# An antibody Fv against a CHCC-type zinc finger protein

The starting design was an antibody Fv directed at a zinc finger CHCC-type domain-containing protein from Hyphomicrobiales.

Target: MDNRINHFQNDKGYNIIKIGVKKFMCAGASPPMDHPHIFINMGDENEKRCPYCSTIYCFDSSLGQEETSPKGCLLLI

Starting design: VH: EVQLVQSGAEVKKPGSSVKVSCKASGYTFRMSVISWVRQAPGQGLEWMGVIIVIIDNTNYAQKFQGRVTITADESTSTAYMELSSLRSEDTAVYYCARSGNSSYFTLHYWGQGTLVTVSS VL: NFMLTQPHSVSESPGKTVTISCTRSSGSIRIIFVQWYQQRPGSAPTTVIYEDNKRPSGVPDRFSGSIDSSSNSASLTISGLKTEDEADYYCQSVDIDTEEYVFGGGTKLTVL

A model of the two together, with the target as the first chain:
């Protein structure tokens, strides 16, 4: 079964989160600092900034699809 | 309360353009993701395109690429959809719809619709 | 882009249960959330299900949504049918490669 697209969140306010996927959703932070979950596609690039919360997501091929660095930024839905 | 109020019905001749407005209220317009969806008489819903207001980024359905322009004016909290080179088959009700907080792919709030009639 | 196929019409008696299917033609139905909209005659659509199975405030719990990976489909189920449920129903998803929104063709529900 194909997995649902991953959602990541940044409650700690990290400047940069490394992730193991290039297509994903950014959820921002928990309310009241939430924003609409936005789809981000890095394409051929290895990083993208979320336009709502300014989190920079960097692709790291050594990470699994549900891993983040710093740890704990996967939103379980 | 989020509200989307659209401009009134229009009657247009083939070959002309129409620009429909969608005034948003009730929350921060800058954070909005606004789609335009049309419905020809007796037909289903057809997505035309979207604007992500905060970065002024648009994506258009391939069918409308080259004829549709979606814009937003933050100073008036208003989104616009302009469709050019009108044909009779463009006769439809045009809706704006705003995404909810949980996902910008979800159309939670809908305007009342604007009937555009194209006839010679 | 993929297509979302719905039955053209369904009918059922008041008090009964109806299920409206929404089958995705290619790629997994699970990859991105599915929404359902209700449109009564002469009115704008309203959201009855979002994110596969969640109800907006004010939508009764007799409306439910589900995903079936084996048939690659989403379903809207309406139990305890009321005459006010007579409407057109549309499913919607997104092609994550083109970022285009995709609507199903719509289903006319008749409550007889």
């Amino acid at each position: 079964m194909d997995n649902r697209i991953n959602h990541f969140q940044n409650d700690k306010g990290y400047n940069i989160i490394k992730i193991g996927v290039k297509k994903f959703m950014c959820a921002g932070a928990s309310p009241p600092m939430d924003h609409p979950h936005i789809f981000i596609n890095m394409g051929d690039e290895n990083e993208k900034r979320c336009p709502y919360c300014s989190t920079i997501y960097c692709f790291d091929s050594s990470l699994g699809q549900e891993e983040t660095s710093p740890k704990g930024c996967l939103l379980l839905i | 309360e989020v509200q989307l109020v659209q401009s009134g019905a229009e009657v247009k001749k083939p070959g002309s353009s129409v620009k429909v407005s969608c005034k948003a209220s009730g929350y921060t317009f800058r954070m909005s993701v606004i789609s335009w969806v049309r419905q020809a008489p007796g037909q289903g819903l057809e997505w035309m395109g979207v604007i992500i207001v905060i970065i002024d980024n648009t994506n258009y359905a391939q069918k409308f690429q080259g004829r549709v322009t979606i814009t937003a004016d933050e100073s008036t909290s208003t989104a616009y959809m302009e469709l050019s080179s009108l044909r009779s088959e463009d006769t439809a009700v045009y809706y704006c719809a705003r995404s909810g907080n949980s996902s910008y792919f979800t159309l939670h709030y809908w305007g009342q619709g604007t009937l555009v009639t194209v006839s010679s | 882009n993929f297509m979302l196929t719905q039955p053209h019409s369904v009918s059922e008696s008041p008090g009964k249960t109806v299920t409206i299917s929404c089958t995705r033609s290619s790629g997994s139905i699970r990859i991105i959330f599915v929404q359902w909209y209700q449109q009564r005659p002469g009115s704008a659509p309203t959201t009855v299900i979002y994110e596969d199975n969640k109800r907006p405030s004010g939508v009764p719990d007799r409306f439910s949504g589900s995903i079936d990976s084996s048939s690659n489909s989403a379903s809207l189920t309406i139990s305890g049918l009321k005459t006010e449920d007579e409407a057109d129903y549309y499913c919607q998803s997104v092609d994550i490669d083109t970022e285009e929104y995709v609507f199903g063709g719509g289903t006319k529900l008749t409550v007889l």

Residues are numbered sequentially along each chain, not by an antibody scheme. All structures and binding outcomes came from prediction, and none was measured.

Heavy-chain Ser102 and Tyr104, in CDR-H3, paired their backbones with target His37, while heavy-chain Tyr104 and Phe105 covered target strand residues Met25, Ile38 and Phe39. CDR-H1 and CDR-H2 rested around target Pro51 and Tyr52. CDR-L1 followed the target's N-terminus, and light-chain Asp52 and Asp97 formed salt bridges with target Arg4 and Lys23, respectively.

## Heavy-chain p.Ile54Trp and p.Tyr104Phe

Once heavy-chain p.Ile54Trp and p.Tyr104Phe were introduced, binding was expected to decrease relative to the running best, then the starting design. Ile54 had rested on target Pro51 and Tyr52, and Tyr104 on target His37, Ile38 and Phe39. The candidate could not be placed reliably, so its contacts could not show which substitution was responsible.

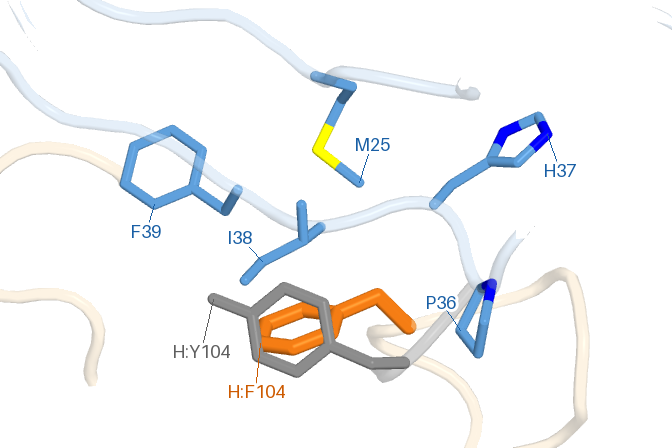
Heavy-chain p.Tyr104Phe near target His37, Ile38 and Phe39, with the old side chain gray, the new one orange and target residues blue. Here and below, any dashes link polar atoms that lie close in one sampled model; the discussion ignores those that don't recur across predictions.

## Heavy-chain p.Gly100Leu and p.Ser103Gln

Predicted affinity for heavy-chain p.Gly100Leu with p.Ser103Gln declined from the running best. Gly100 had grazed target Pro36, and Ser103 target Met25 and His37. Neither replacement made a lasting contact, and the added bulk may have disturbed the shape of CDR-H3.

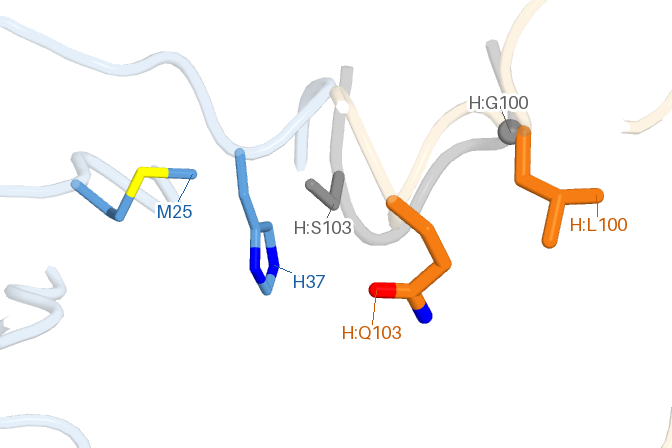
Heavy-chain p.Gly100Leu and p.Ser103Gln with target Met25 and His37.

## Heavy-chain p.Met31Val

With heavy-chain p.Met31Val, modelled binding held about steady, and the starting design stayed. Both residues lay against target Tyr52 and hydrogen-bonded to it through the backbone, so these contacts apparently did not need methionine's length.

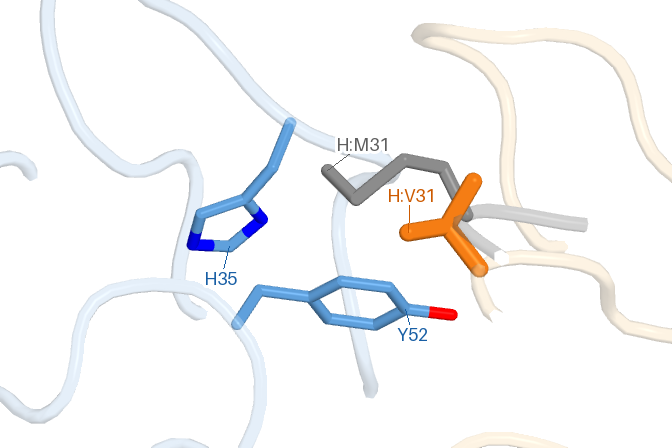
Heavy-chain p.Met31Val beside target His35 and Tyr52.

## Light-chain p.Asp97Trp

Once light-chain p.Asp97Trp was introduced, binding was expected to fall far below the running best. The substitution replaced the CDR-L3 carboxylate that had paired with target Lys23 with a large neutral ring. Lost charge and added bulk were both plausible causes, but no dependable arrangement of the complex emerged.

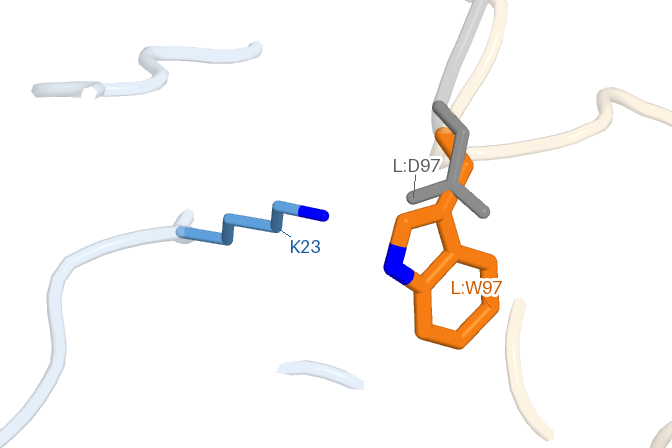
Light-chain p.Asp97Trp beside target Lys23.

## Light-chain p.Arg30Trp

Predicted affinity for light-chain p.Arg30Trp showed no real departure from the running best, which was retained. Arg30 had touched target Met1 and sat near the like charge of target Arg4, whereas tryptophan only brushed target Asp2 and Arg4. Relief of repulsion may have offset lost packing.

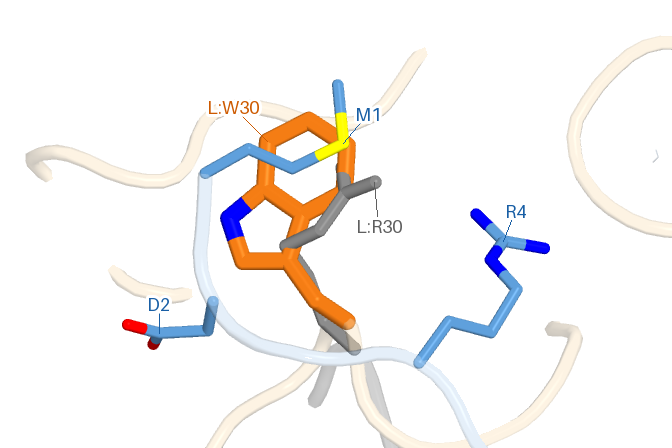
Light-chain p.Arg30Trp near target Met1, Asp2 and Arg4.

## Heavy-chain p.Tyr104Phe

With heavy-chain p.Tyr104Phe alone, predicted binding improved, and this candidate became the running best. Phenylalanine lost the backbone hydrogen bond to target His37 but kept the packing there and on Ile38 and Phe39, extending it to target Pro36. Heavy-chain Ser102 gained a hydrogen bond to target Asp34.

This largely nonpolar patch probably suited a ring without a hydroxyl. The result also implicated heavy-chain p.Ile54Trp in the first candidate's decline.

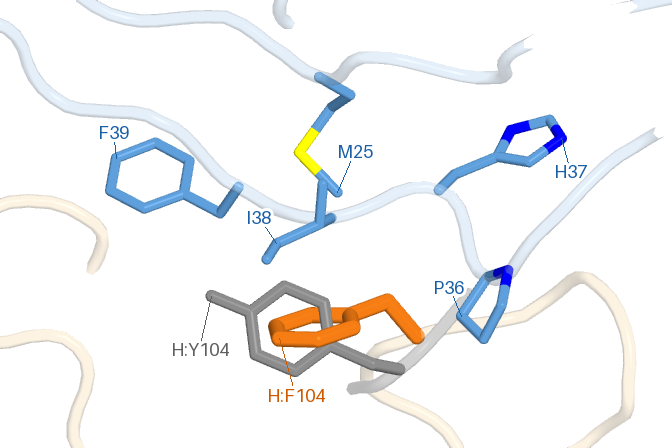
Heavy-chain p.Tyr104Phe with target Met25 and Pro36 through Phe39.

## Heavy-chain p.Met31Arg and p.Phe104Met

Once heavy-chain p.Met31Arg and p.Phe104Met were added, binding was expected to increase relative to the running best, and both were carried forward. Arg31 kept the same contacts with target Tyr52. Met104 restored the backbone bond to target His37 and still covered Ile38 and Phe39, although its contact with target Pro36 and the bond from heavy-chain Ser102 to target Asp34 disappeared.

A flexible nonpolar side chain may have reconciled packing with backbone pairing, but neither substitution was tested alone.

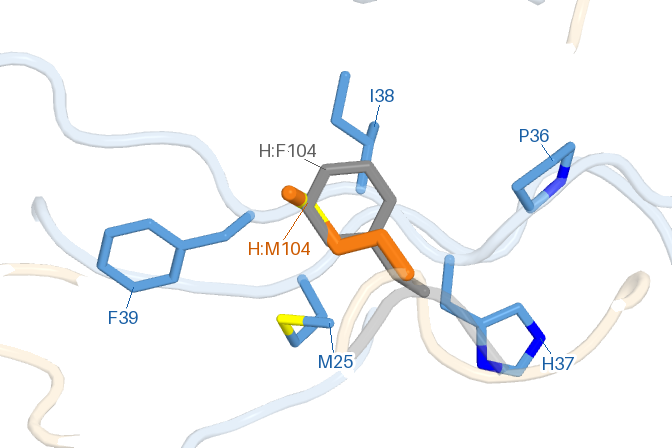
Heavy-chain p.Phe104Met with target Met25 and Pro36 through Phe39.

## Heavy-chain p.Arg31Met and light-chain p.Glu99Asp

Computed affinity for heavy-chain p.Arg31Met with light-chain p.Glu99Asp declined from the running best. Met31 retained target Tyr52 and added His35, while Asp99 touched target Phe39 as glutamate had. Light-chain Arg30 even gained a salt bridge to target Asp2, and light-chain Ser28 exchanged contact with that residue for a hydrogen bond to target Asn3. The contacts did not explain the decline.

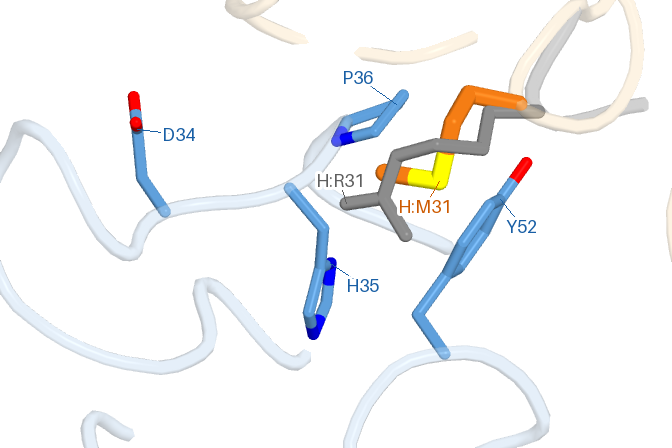
Heavy-chain p.Arg31Met near target Asp34, His35, Pro36 and Tyr52.

## Light-chain p.Phe33Asp

With light-chain p.Phe33Asp, predicted binding held roughly steady, and the substitution was not kept. Ring contacts with target Arg4, His7 and Ile77 gave way to a salt bridge with Arg4, perhaps an even trade. Backbone pairing with target His37 also shifted from heavy-chain Ser102 to Asn101.

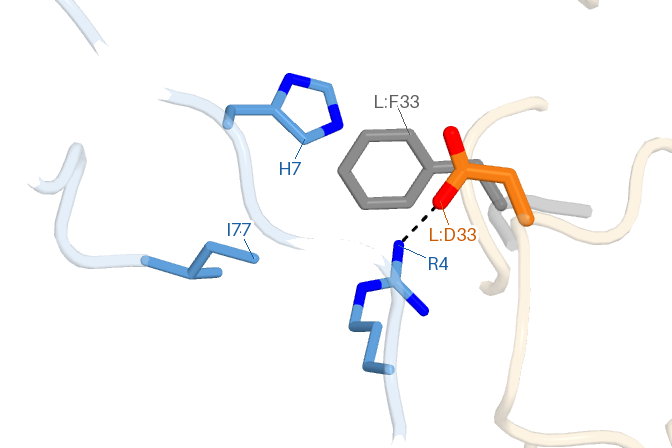
Light-chain p.Phe33Asp with target Arg4, His7 and Ile77.

## Heavy-chain p.Asn57Asp

Once heavy-chain p.Asn57Asp was introduced, binding was expected to stay about level with the running best, which remained in place. Neither residue at this CDR-H2 position engaged the target consistently, which probably left the new charge little to act on.

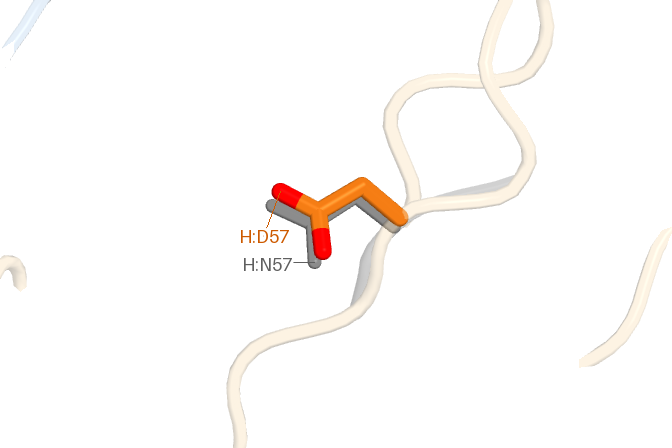
Heavy-chain p.Asn57Asp, with no target residue near enough to draw.

## Light-chain p.Asp52Tyr and p.Ile96His

Modelled affinity for light-chain p.Asp52Tyr with p.Ile96His hardly departed from the running best, and neither was adopted. Tyr52 of the light chain gave up the salt bridge to target Arg4, while His96 touched target Ile5 in place of Phe39. Heavy-chain Asn101 gained contacts with target Pro36 and His37. Either the bridge was dispensable or the new contacts compensated.

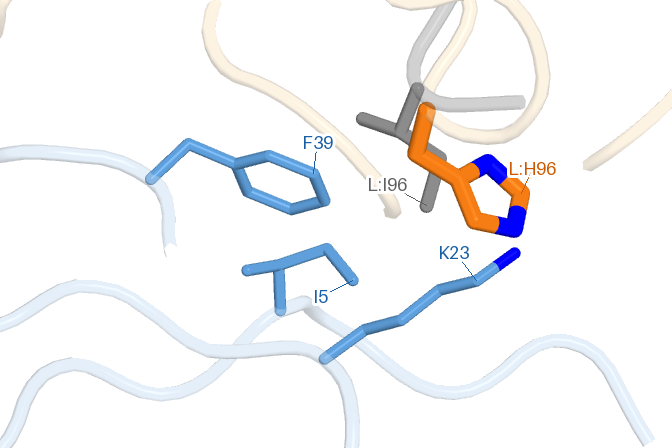
Light-chain p.Ile96His near target Ile5, Lys23 and Phe39.

## Heavy-chain p.Ile54Met and light-chain p.Asp52Tyr

With heavy-chain p.Ile54Met and light-chain p.Asp52Tyr, predicted binding weakened. Met54 kept target Tyr52 but lost Pro51. Target Arg4 lost both its salt bridge and its contact with light-chain Phe33. Because the light-chain substitution had been tolerated in the previous candidate, the loss of branched isoleucine was a plausible cause, though it was not isolated.

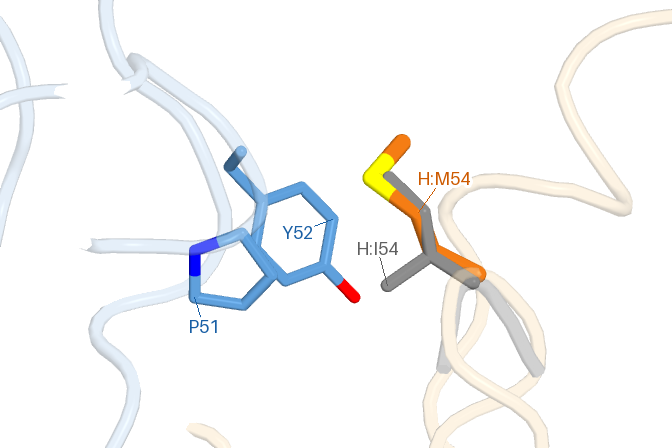
Heavy-chain p.Ile54Met beside target Pro51 and Tyr52.

## Heavy-chain p.Ser102Leu and light-chain p.Val94Ala

Once heavy-chain p.Ser102Leu and light-chain p.Val94Ala were added, binding was expected to increase, and the candidate became the running best. Leu102 preserved the backbone bond to target His37, while light-chain position 94 had no persistent target contact before or after. Heavy-chain Asn101 newly settled against target Asp34 and His35. The benefit may have come indirectly through loop shape, from either substitution or both.

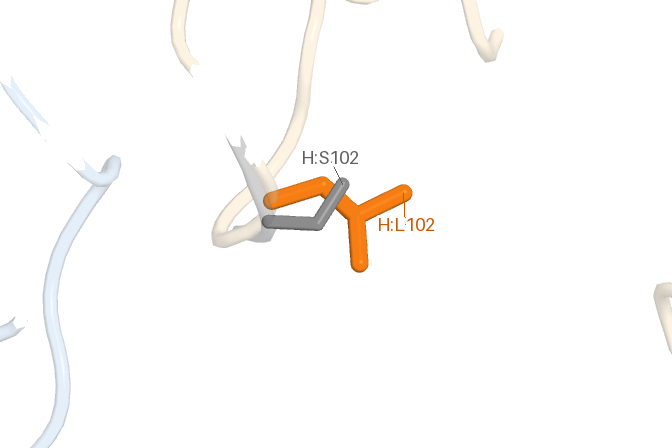
Heavy-chain p.Ser102Leu, with no target residue close enough to show.

## Heavy-chain p.Ser103Thr and light-chain p.Asp97Ser

Predicted affinity for heavy-chain p.Ser103Thr with light-chain p.Asp97Ser declined from the running best. Thr103 met target His37 more fully, but Ser97 lost the salt bridge to target Lys23, and light-chain Ile31 lost its packing against target Ile5. Alongside the earlier tryptophan result, this suggested that the charge of Asp97 mattered, although threonine could also have contributed.

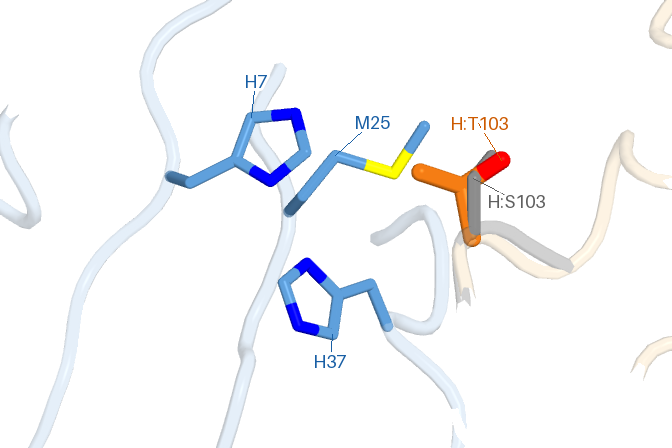
Heavy-chain p.Ser103Thr near target His7, Met25 and His37.

## Heavy-chain p.Met104Asp and light-chain p.Phe33Tyr

With heavy-chain p.Met104Asp and light-chain p.Phe33Tyr, modelled binding weakened greatly. Asp104 left target Ile38 and Phe39, lying instead against target His7 and Met25 and hydrogen-bonding to His7 and His37. Heavy-chain positions 102 and 104 both lost their backbone pairing with target His37. Tyr33 kept its contacts with target Arg4 and Ile77, so a charge at the nonpolar patch was the likelier cause.

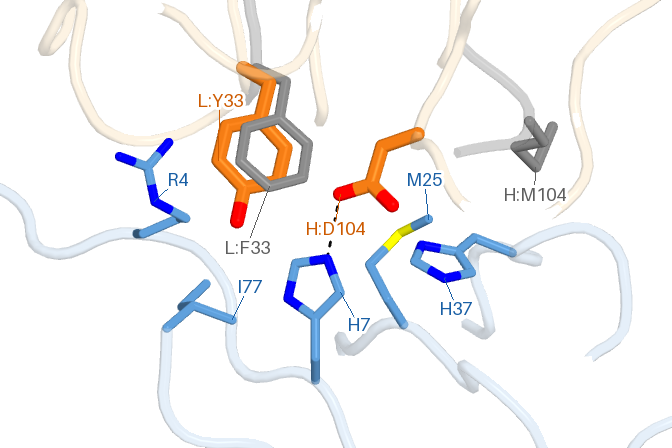
Heavy-chain p.Met104Asp and light-chain p.Phe33Tyr with target Arg4, His7, Met25, His37 and Ile77, the old binder overlaid on the new pose.

## The final design

The best design overall carried heavy-chain p.Met31Arg, p.Ser102Leu and p.Tyr104Met with light-chain p.Val94Ala. It was predicted to bind far better than the start, with a confidently modelled interface.

Final design: VH: EVQLVQSGAEVKKPGSSVKVSCKASGYTFRRSVISWVRQAPGQGLEWMGVIIVIIDNTNYAQKFQGRVTITADESTSTAYMELSSLRSEDTAVYYCARSGNLSMFTLHYWGQGTLVTVSS VL: NFMLTQPHSVSESPGKTVTISCTRSSGSIRIIFVQWYQQRPGSAPTTVIYEDNKRPSGVPDRFSGSIDSSSNSASLTISGLKTEDEADYYCQSADIDTEEYVFGGGTKLTVL

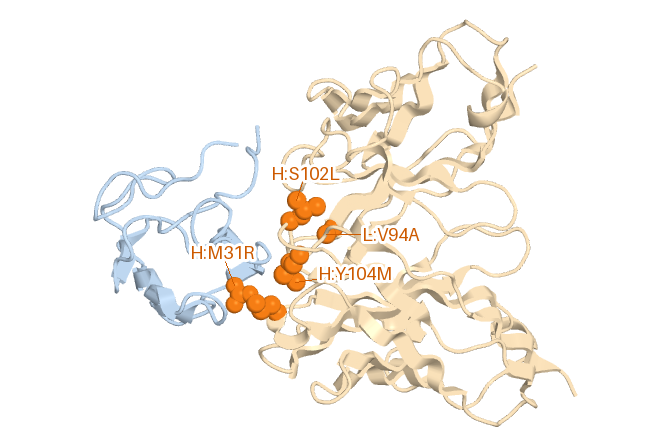
The final complex, with the target pale blue, the binder pale orange and side chains that differ from the start as orange spheres.

## What the target wanted from a binder

The predictions favored a CDR-H3 that paired its backbone with target His37 and presented nonpolar side chains, at heavy-chain positions 104 and 105, to target Met25, Ile38 and Phe39. At position 104, phenylalanine surpassed tyrosine, and methionine did better still when accompanied by heavy-chain Arg31. Around this core, they favored heavy-chain isoleucine at position 54 against target Pro51 and Tyr52, and light-chain aspartate at position 97 facing target Lys23.

Heavy-chain position 31 held target Tyr52 with every side chain tried, and light-chain positions 30 and 33 tolerated very different chemistry. The changes to avoid, several seen only in pairs, were a negative charge at heavy-chain position 104, replacement of heavy-chain Ile54, larger residues at heavy-chain positions 100 and 103, and loss of the light-chain Asp97 carboxylate.